# Recognition of a gamma-butyrobetaine hydroxylase-like domain by a helical minibinder

The target is a protein from Methylacidiphilum caldifontis that contains a gamma-butyrobetaine hydroxylase-like N-terminal domain; the sequence used here may be only one domain of it.

Target sequence: MIFPRHVDIVGHYLAIQWNDQSESLILLEKLRKNCPCALCQGESTILTQKKAPSLSYSPQSMELKETRIVGSYGLQCFWADGHQTGIYPFSLLYELGKENS

Its site combines strand residues (R68, V70, Y73, I87, P89), loop residues (M1, P36, G71, S72, Q84) and helical residues (A38, S91, L92). A 92-residue minibinder meets this surface mainly through helices 3, 4 and 5 and its C-terminal tail.

Starting binder: SSDEELKELLEEMKEIVKENAELFKEMLEEAAKKYGAKELAKITLEELIEKLKDQIIFMYKQHPEDLIMFLKNAKENPEDLMDMFIAFNGIP

Folding the sequences together gives this model.
């Protein structure tokens, strides 16, 4: 099972050290464009029930403020534009990191 | 089959909620107060189960192996299920 041992925001990258001792650098723009949340995938959220808007990014959409590990599932990302509904499964982050290498 | 696996995961989630009903109601009330999200304190366990069902179906379609391992861990760490619910709804 893959999980992160260390997660940092370094410049324009999300840097992850994995439990298999591999490392990933994921460009924040790529991370944001691959957000798996229902809003980014065009579905309503559970609490808002609003229709998903057309995706429109600002510079703040690509600025990552912090992350939070959610159980054994994945990483929640908090963006400067206020977007925080994206919880990236660790397997997705691992796949995204391989595409950069 | 994948349909049978999903049905089993949904039943596991329901069991976790039912076995930890008091804890989850307390966590919802605490989150509602902490984050100013009054709707959380009014969610019944039945409504919570229905909303979690939609979340699990969504997660299963995208990354079923991560979901399976999460639910196995949530049997021993039920707070993780509520933390996931809160995170998916964009509450800090």
């Amino acid at each position: 099972m893959i999980f992160p041992r260390h997660v940092d925001i370094v410049g324009h990258y999300l840097a992850i050290q994995w439990n298999d001792q591999s490392e990933s650098l994921i460009l924040l723009e790529k991370l944001r464009k691959n957000c798996p949340c229902a809003l980014c995938q065009g579905e309503s959220t559970i609490l808002t029930q609003k229709k998903a808007p057309s995706l429109s990014y600002s510079p703040q959409s690509m600025e990552l403020k912090e992350t939070r590990i959610v159980g054994s599932y994945g990483l929640q990302c908090f963006w400067a534009d206020g977007h925080q509904t994206g919880i990236y499964p660790f397997s997705l982050l691992y796949e995204l990191g391989k595409e950069n290498s | 089959s994948s349909d049978e696996e999903l049905k089993e995961l949904l039943e596991e989630m329901k069991e976790i909620v039912k076995e930890n009903a008091e804890l989850f109601k307390e966590m919802l009330e605490e989150a509602a107060k902490k984050y100013g999200a009054k709707e959380l304190a009014k969610i019944t366990l039945e409504e919570l189960i229905e909303k979690l069902k939609d979340q699990i179906i969504f997660m299963y379609k995208q990354h079923p192996e991560d979901l399976i391992m999460f639910l196995k861990n949530a049997k021993e760490n039920p707070e993780d299920l509520m933390d996931m619910f809160i995170a998916f709804n964009g509450i800090p």

All structures and outcomes below come from computation, and none has been measured in an experiment. Every candidate carries one or more replacements in the binder and is compared with the current lead, the best design up to that point.

## Helices 3 and 4 near target Y73 and M1

The first candidate is L67W, at a helix 4 leucine that only grazes target Y73. Computed binding goes down sharply, and the binder can no longer be placed with confidence. The indole is probably too bulky for the space beside the tyrosine.

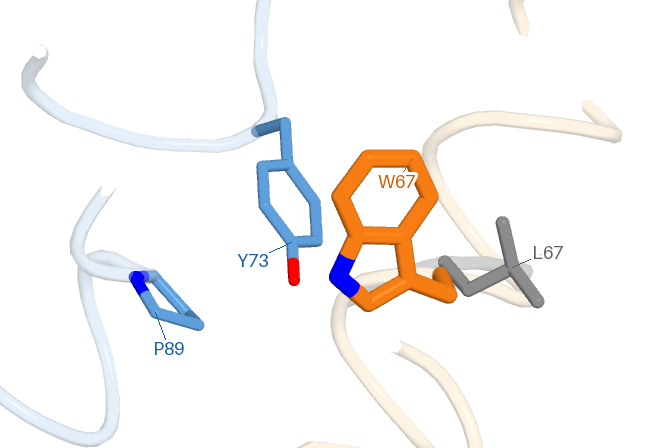
L67W near target Y73 and P89, laid onto the earlier design's pose, with the old side chain gray, the new one orange and target residues blue. In every panel, a dashed line is a polar contact in that particular model; the text counts only contacts that most of the models share.

M59H replaces a helix 3 methionine that lies against target Y73. Predicted affinity is essentially unchanged, and the starting design remains the current lead. The histidine hydrogen-bonds to target Y73 and touches both it and I87. Binder D83 and I91 also gain contacts, but binder F88 loses target I87, so gains and losses may cancel.

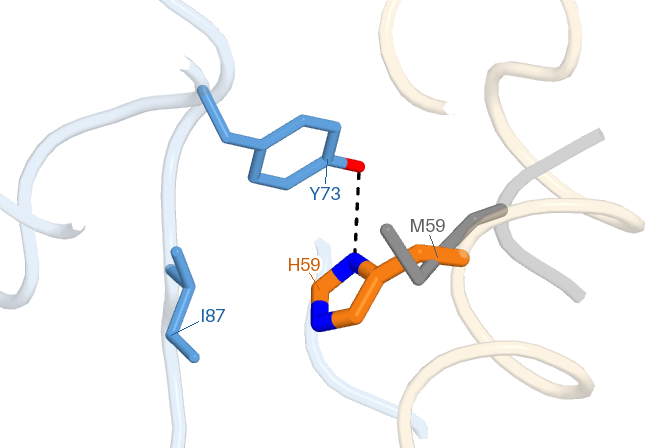
M59H with target Y73 and I87.

Also in helix 3, I57T alters a residue with no persistent target contact. The candidate scores level with the current lead and is set aside. Threonine stays clear of the target too, which likely explains the indifference.

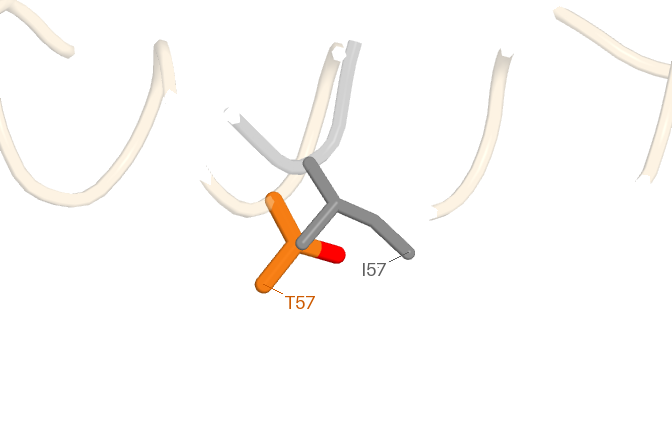
I57T, with no target residue near enough to draw.

In helix 4, binder M69 rests against target M1. With M69N, computed binding holds steady and the current lead stands. Asparagine keeps the contact, suggesting that it does not depend on a long hydrophobic side chain.

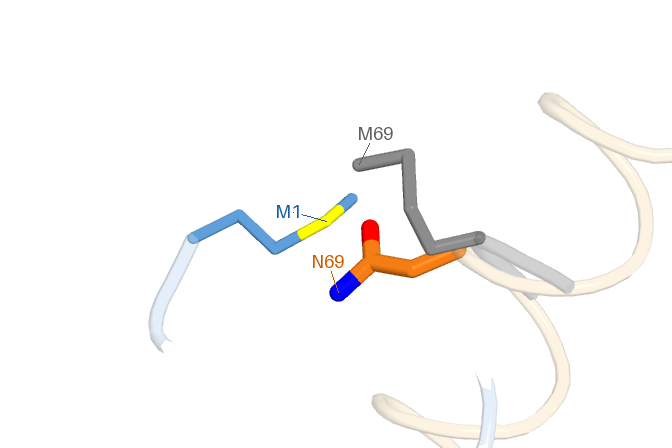
M69N beside target M1.

## Helix 5 and the tail along the target strands

A87N replaces a helix 5 alanine that sits against target I87. It is predicted to destabilize the complex severely, and no reliable binding arrangement emerges. A larger, polar amide plausibly has neither room nor hydrogen-bond partners where a methyl group met a hydrophobic surface.

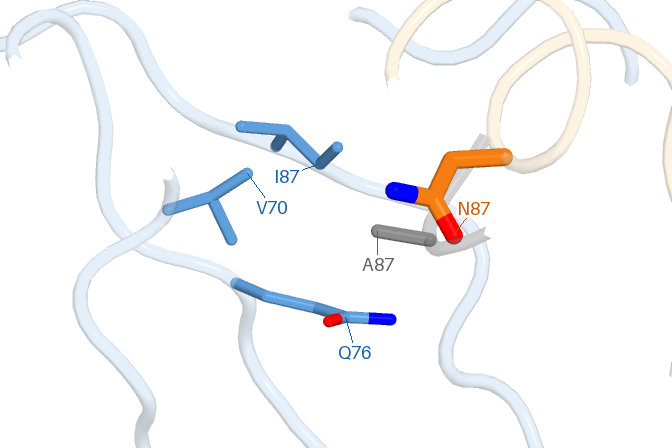
A87N among target V70, Q76 and I87.

The binder's terminal proline forms a backbone hydrogen bond with target R68. P92Y leaves predicted affinity about where it was and is not retained. The tyrosine hydrogen-bonds to target R68, lies against R68 and F78, and makes a backbone hydrogen bond with Q84. These additions bring no evident benefit, perhaps because ordering a chain end has its own cost.

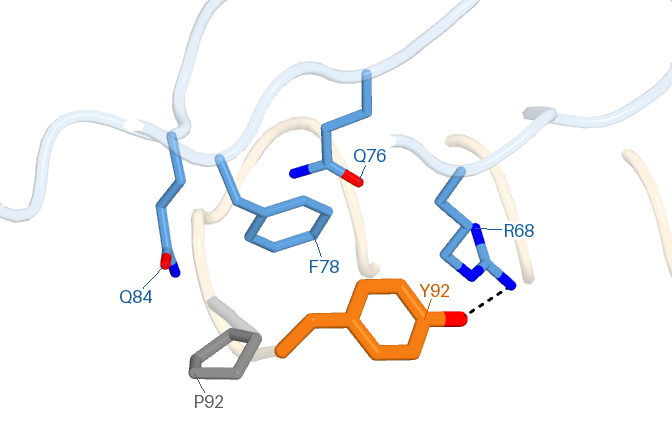
P92Y with target R68, Q76, F78 and Q84.

N73H/I91K changes two light contacts: binder N73, in helix 4, brushes target S72, and binder I91, in the tail, brushes target Q84. The candidate scores below the current lead, and its placement is uncertain. Lysine may be unwelcome near the positive charge of target R68, though the histidine could equally be responsible.

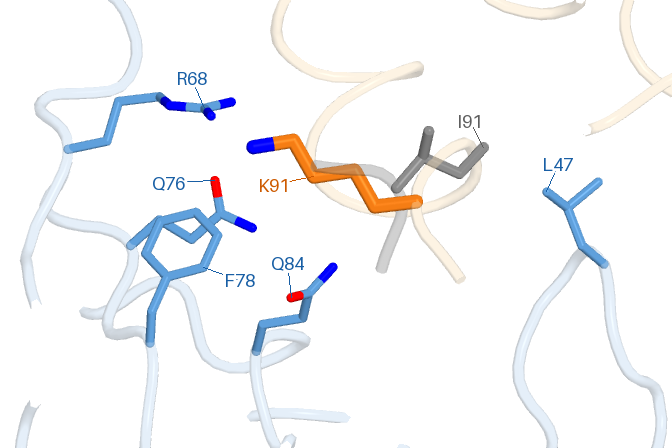
I91K, laid onto the earlier design's pose, near target L47, R68, Q76, F78 and Q84.

## The loop and helix 4 around target P89

E39F/H63M/F70A combines three replacements. Binder E39, in helix 2, has no lasting target contact, loop residue H63 touches target P89 and L92, and F70, in helix 4, leans on target Y73. Computed binding goes up, and this candidate becomes the current lead.

F39 remains off the interface, M63 keeps target P89, and A70 still touches target Y73. Binder F88 now reaches that tyrosine too, while binder D83 contacts target V70 and hydrogen-bonds to the backbone of G71. A smaller residue at 70 may let helix 5 settle closer, but no single replacement can be credited.

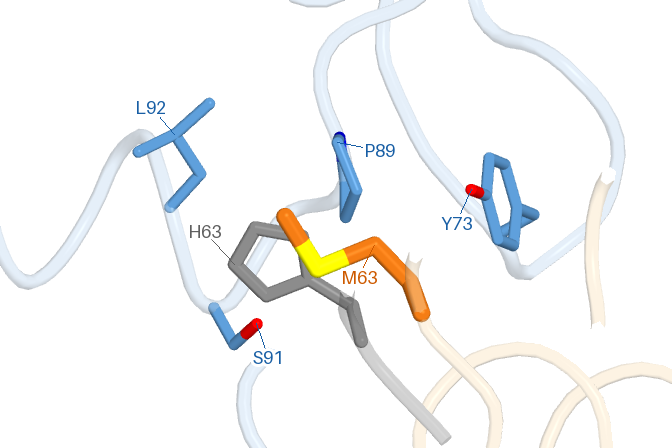
H63M with target Y73, P89, S91 and L92.

E65K reverses the charge of a helix 4 residue that makes no regular contact with the target. Predicted affinity decreases steeply, leaving no dependable model of the complex. Direct contacts do not explain this; altered electrostatics or a disturbed start to helix 4 are possibilities.

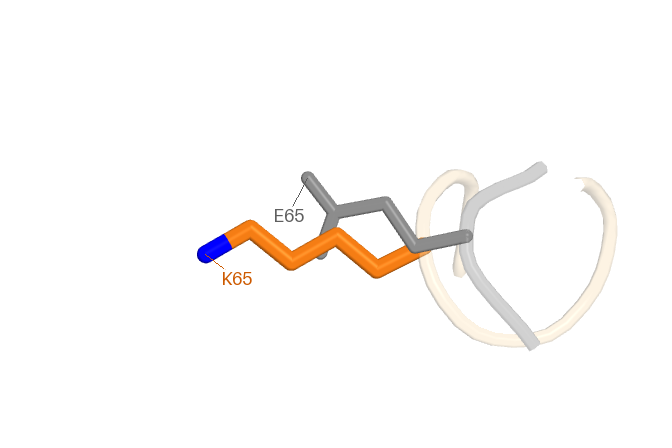
E65K, with no target residue within drawing range.

M63F revisits the loop, where the methionine touches target P89. It is predicted to stabilize the complex and passes into the current lead. The phenylalanine contacts both target P36 and P89. Aromatic faces pair well with proline rings, so spanning the two is a likely source of the gain, which here belongs to one replacement.

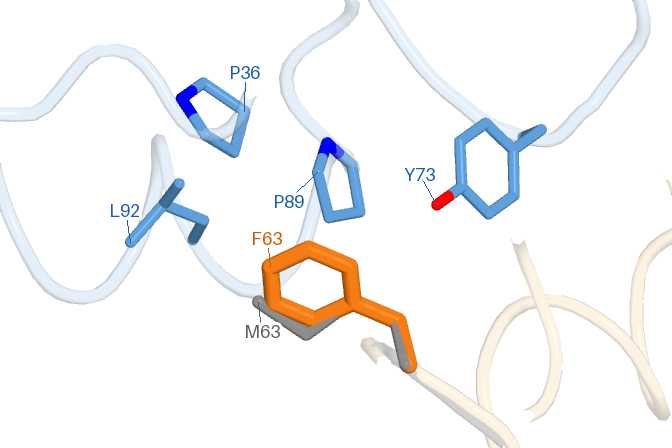
M63F with target P36, Y73, P89 and L92.

In D66E/F88A, the original helix 4 aspartate touches target Y73 and P89 and hydrogen-bonds to S91, while the helix 5 phenylalanine lies against target I87. Computed binding goes down. Glutamate preserves the aspartate's contacts, but alanine no longer reaches the target. Lost hydrophobic burial and a poorer fit of the longer acid could each contribute.

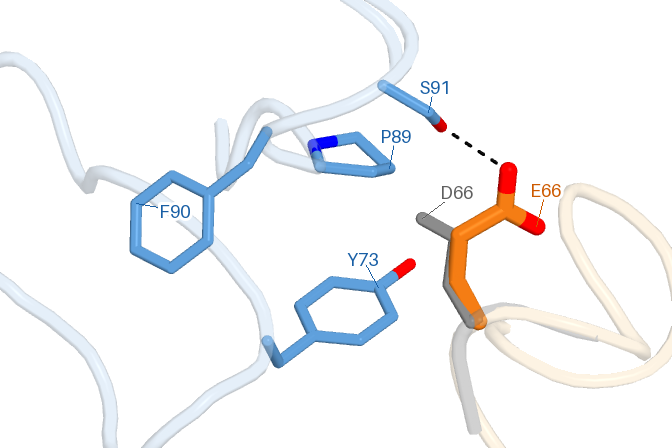
D66E with target Y73, P89, F90 and S91.

F63L/F88Y/I91A alters the binder's ring at target P36 and P89, its ring at target I87, and the tail residue whose backbone hydrogen-bonds to target R68. This candidate scores far below the current lead, with no trustworthy docked structure. It removes an aromatic face, adds a hydroxyl near a hydrophobic patch and shrinks a tail side chain; their effects cannot be separated.

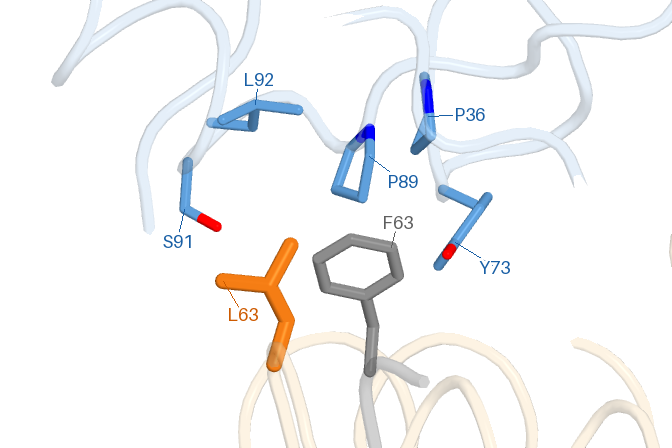
F63L near target P36, Y73, P89, S91 and L92.

## The flanks of target Y73, from A38 to V70

F58H/M84F replaces a helix 3 residue touching target A38 and a helix 5 residue touching target V70. Predicted affinity shows no clear change, so neither is adopted. H58 keeps its contact, and F84 reaches target Y73 as well as V70. Both appear tolerated, unless opposing effects cancel.

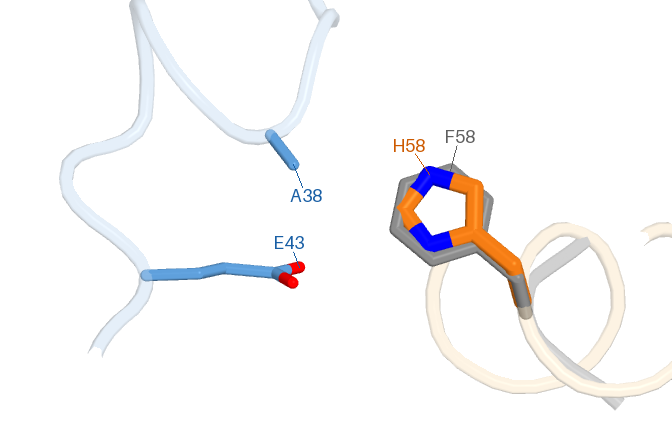
F58H beside target A38 and E43.

D66E/M84F again changes the aspartate that meets target Y73, P89 and S91, now together with the methionine at target V70. The pair is predicted to destabilize the complex. E66 still hydrogen-bonds to target S91, and F84 again adds target Y73. D66E is common to two losing candidates, whereas M84F also appears in a neutral one, so suspicion falls on glutamate's extra methylene, although it is never tested alone.

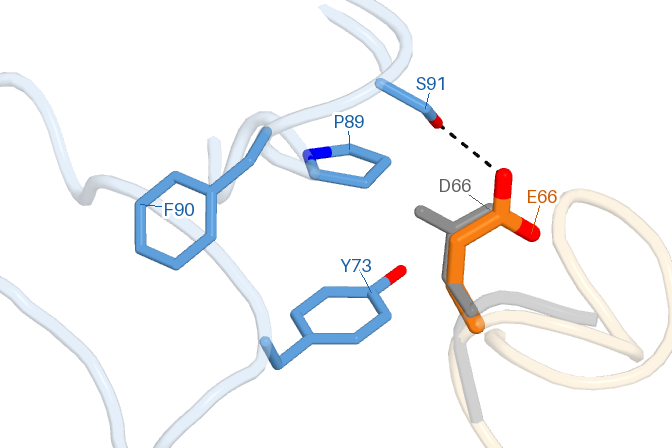
D66E near target Y73, P89, F90 and S91.

F58H/M59H places histidines at neighbouring helix 3 positions, where phenylalanine touches target A38 and methionine touches target Y73. Predicted affinity increases, and both replacements enter the current lead. H58 only skims target A38. H59 lies against target Y73 and hydrogen-bonds to it, and binder L67 now rests firmly on that ring.

Histidine suits a tyrosine, offering both a flat surface and a polar partner for its hydroxyl. Yet M59H alone was neutral in the starting design, and F58H was neutral alongside M84F. The gain may therefore depend on the pairing or on replacements adopted earlier.

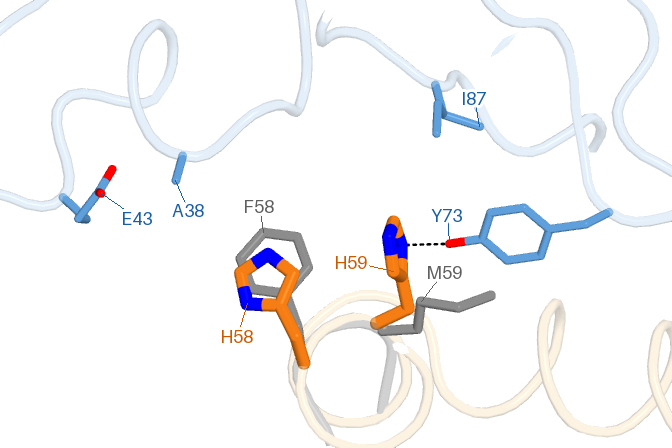
M59H and F58H with target A38, E43, Y73 and I87.

L67F/D80S changes that leucine at target Y73 and a helix 5 aspartate lying against target G71. Computed binding goes down by a wide margin. S80 keeps its contact, but F67 hardly reaches the tyrosine despite its size. Together with L67W, this suggests that aromatic rings fit poorly at 67, though losing the aspartate may also matter.

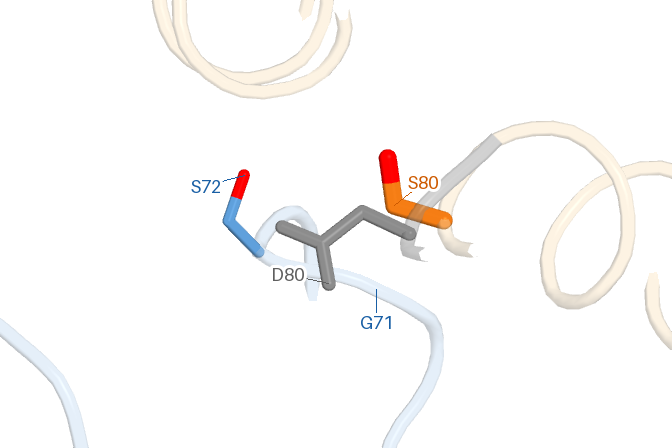
D80S beside target G71 and S72.

## The tail at target R68

I91F replaces the isoleucine whose backbone hydrogen-bonds to target R68. The candidate scores far below the current lead. That bond disappears, the phenylalanine makes only glancing contact with target R68, Q76 and Q84, and binder D83 loses its hold on target G71. The side chain at 91 seems to help position the tail and the adjoining helix.

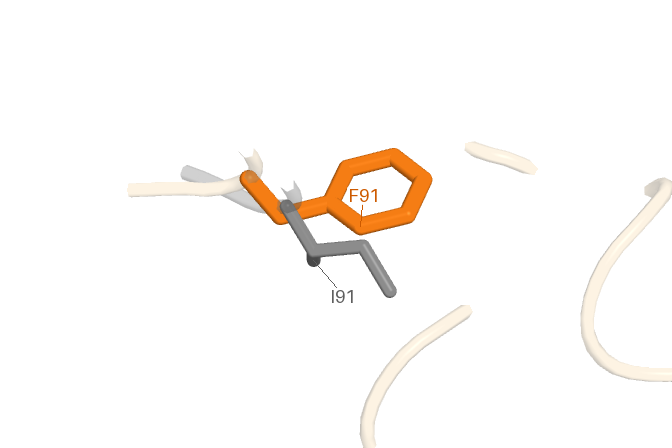
I91F, with no target residue close enough to be shown.

I91D/P92R puts charges on both tail residues that form backbone hydrogen bonds with target R68. It is predicted to destabilize the complex greatly. The binder shifts: D91 now touches target C37 and hydrogen-bonds to the backbone of A38, while R92 finds no stable partner. The hydrogen bonds from binder H59 to target Y73 and from binder D83 to target G71 are lost. Burying aspartate, or placing arginine beside arginine, may make the original arrangement too costly.

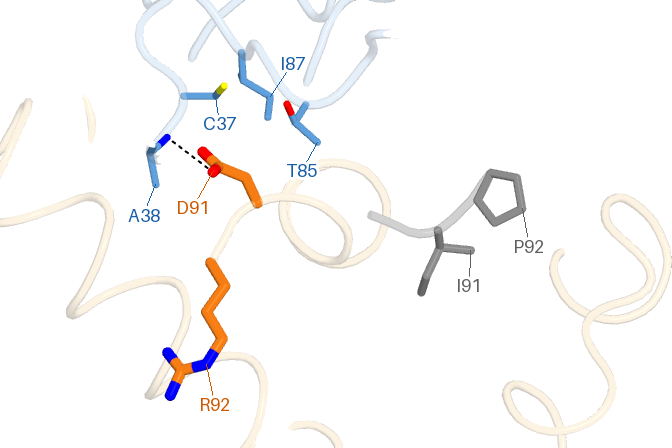
I91D and P92R with target C37, A38, T85 and I87, the old binder laid onto the new pose.

## The interface as a whole

The best design overall carries E39F/F58H/M59H/H63F/F70A. Its computed binding is far above that of the starting design, and its interface is predicted with confidence.

Final binder: SSDEELKELLEEMKEIVKENAELFKEMLEEAAKKYGAKFLAKITLEELIEKLKDQIIHHYKQFPEDLIMALKNAKENPEDLMDMFIAFNGIP

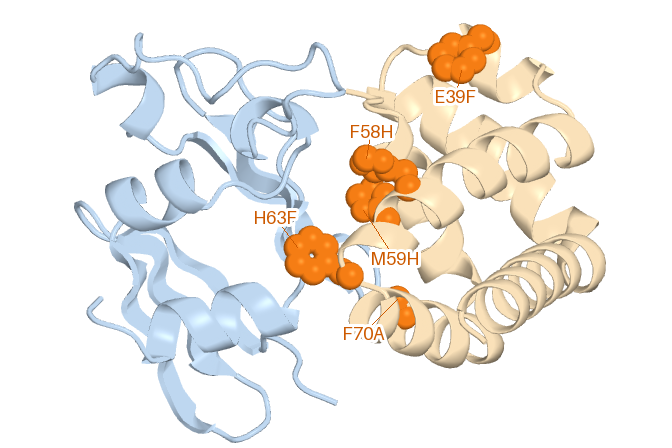
The whole final complex, with the target pale blue, the binder pale orange and side chains that differ from the start as orange spheres.

The predictions favor a binder that surrounds target Y73 with closely fitted side chains: H59 for a hydrogen bond, with D66, L67, A70 and F88 around the ring. The clearest single preference is phenylalanine over methionine at binder 63, spanning target P36 and P89. Aspartate appears better than glutamate at binder 66, where it hydrogen-bonds to target S91.

Along the strands, the models favor a small alanine at binder 87, with F88 covering target I87 and D83 bonding to the backbone of target G71. Isoleucine is best kept at binder 91, with the tail's backbone engaging target R68; every candidate that changes it loses predicted affinity. Binder positions 57, 69 and 92 accept threonine, asparagine and tyrosine, respectively, without computed benefit.

The predictions argue against aromatic bulk at binder 67 or 91, asparagine at 87, a charged pair at the end of the tail, and lysine at 65, even though that position lies outside the direct interface.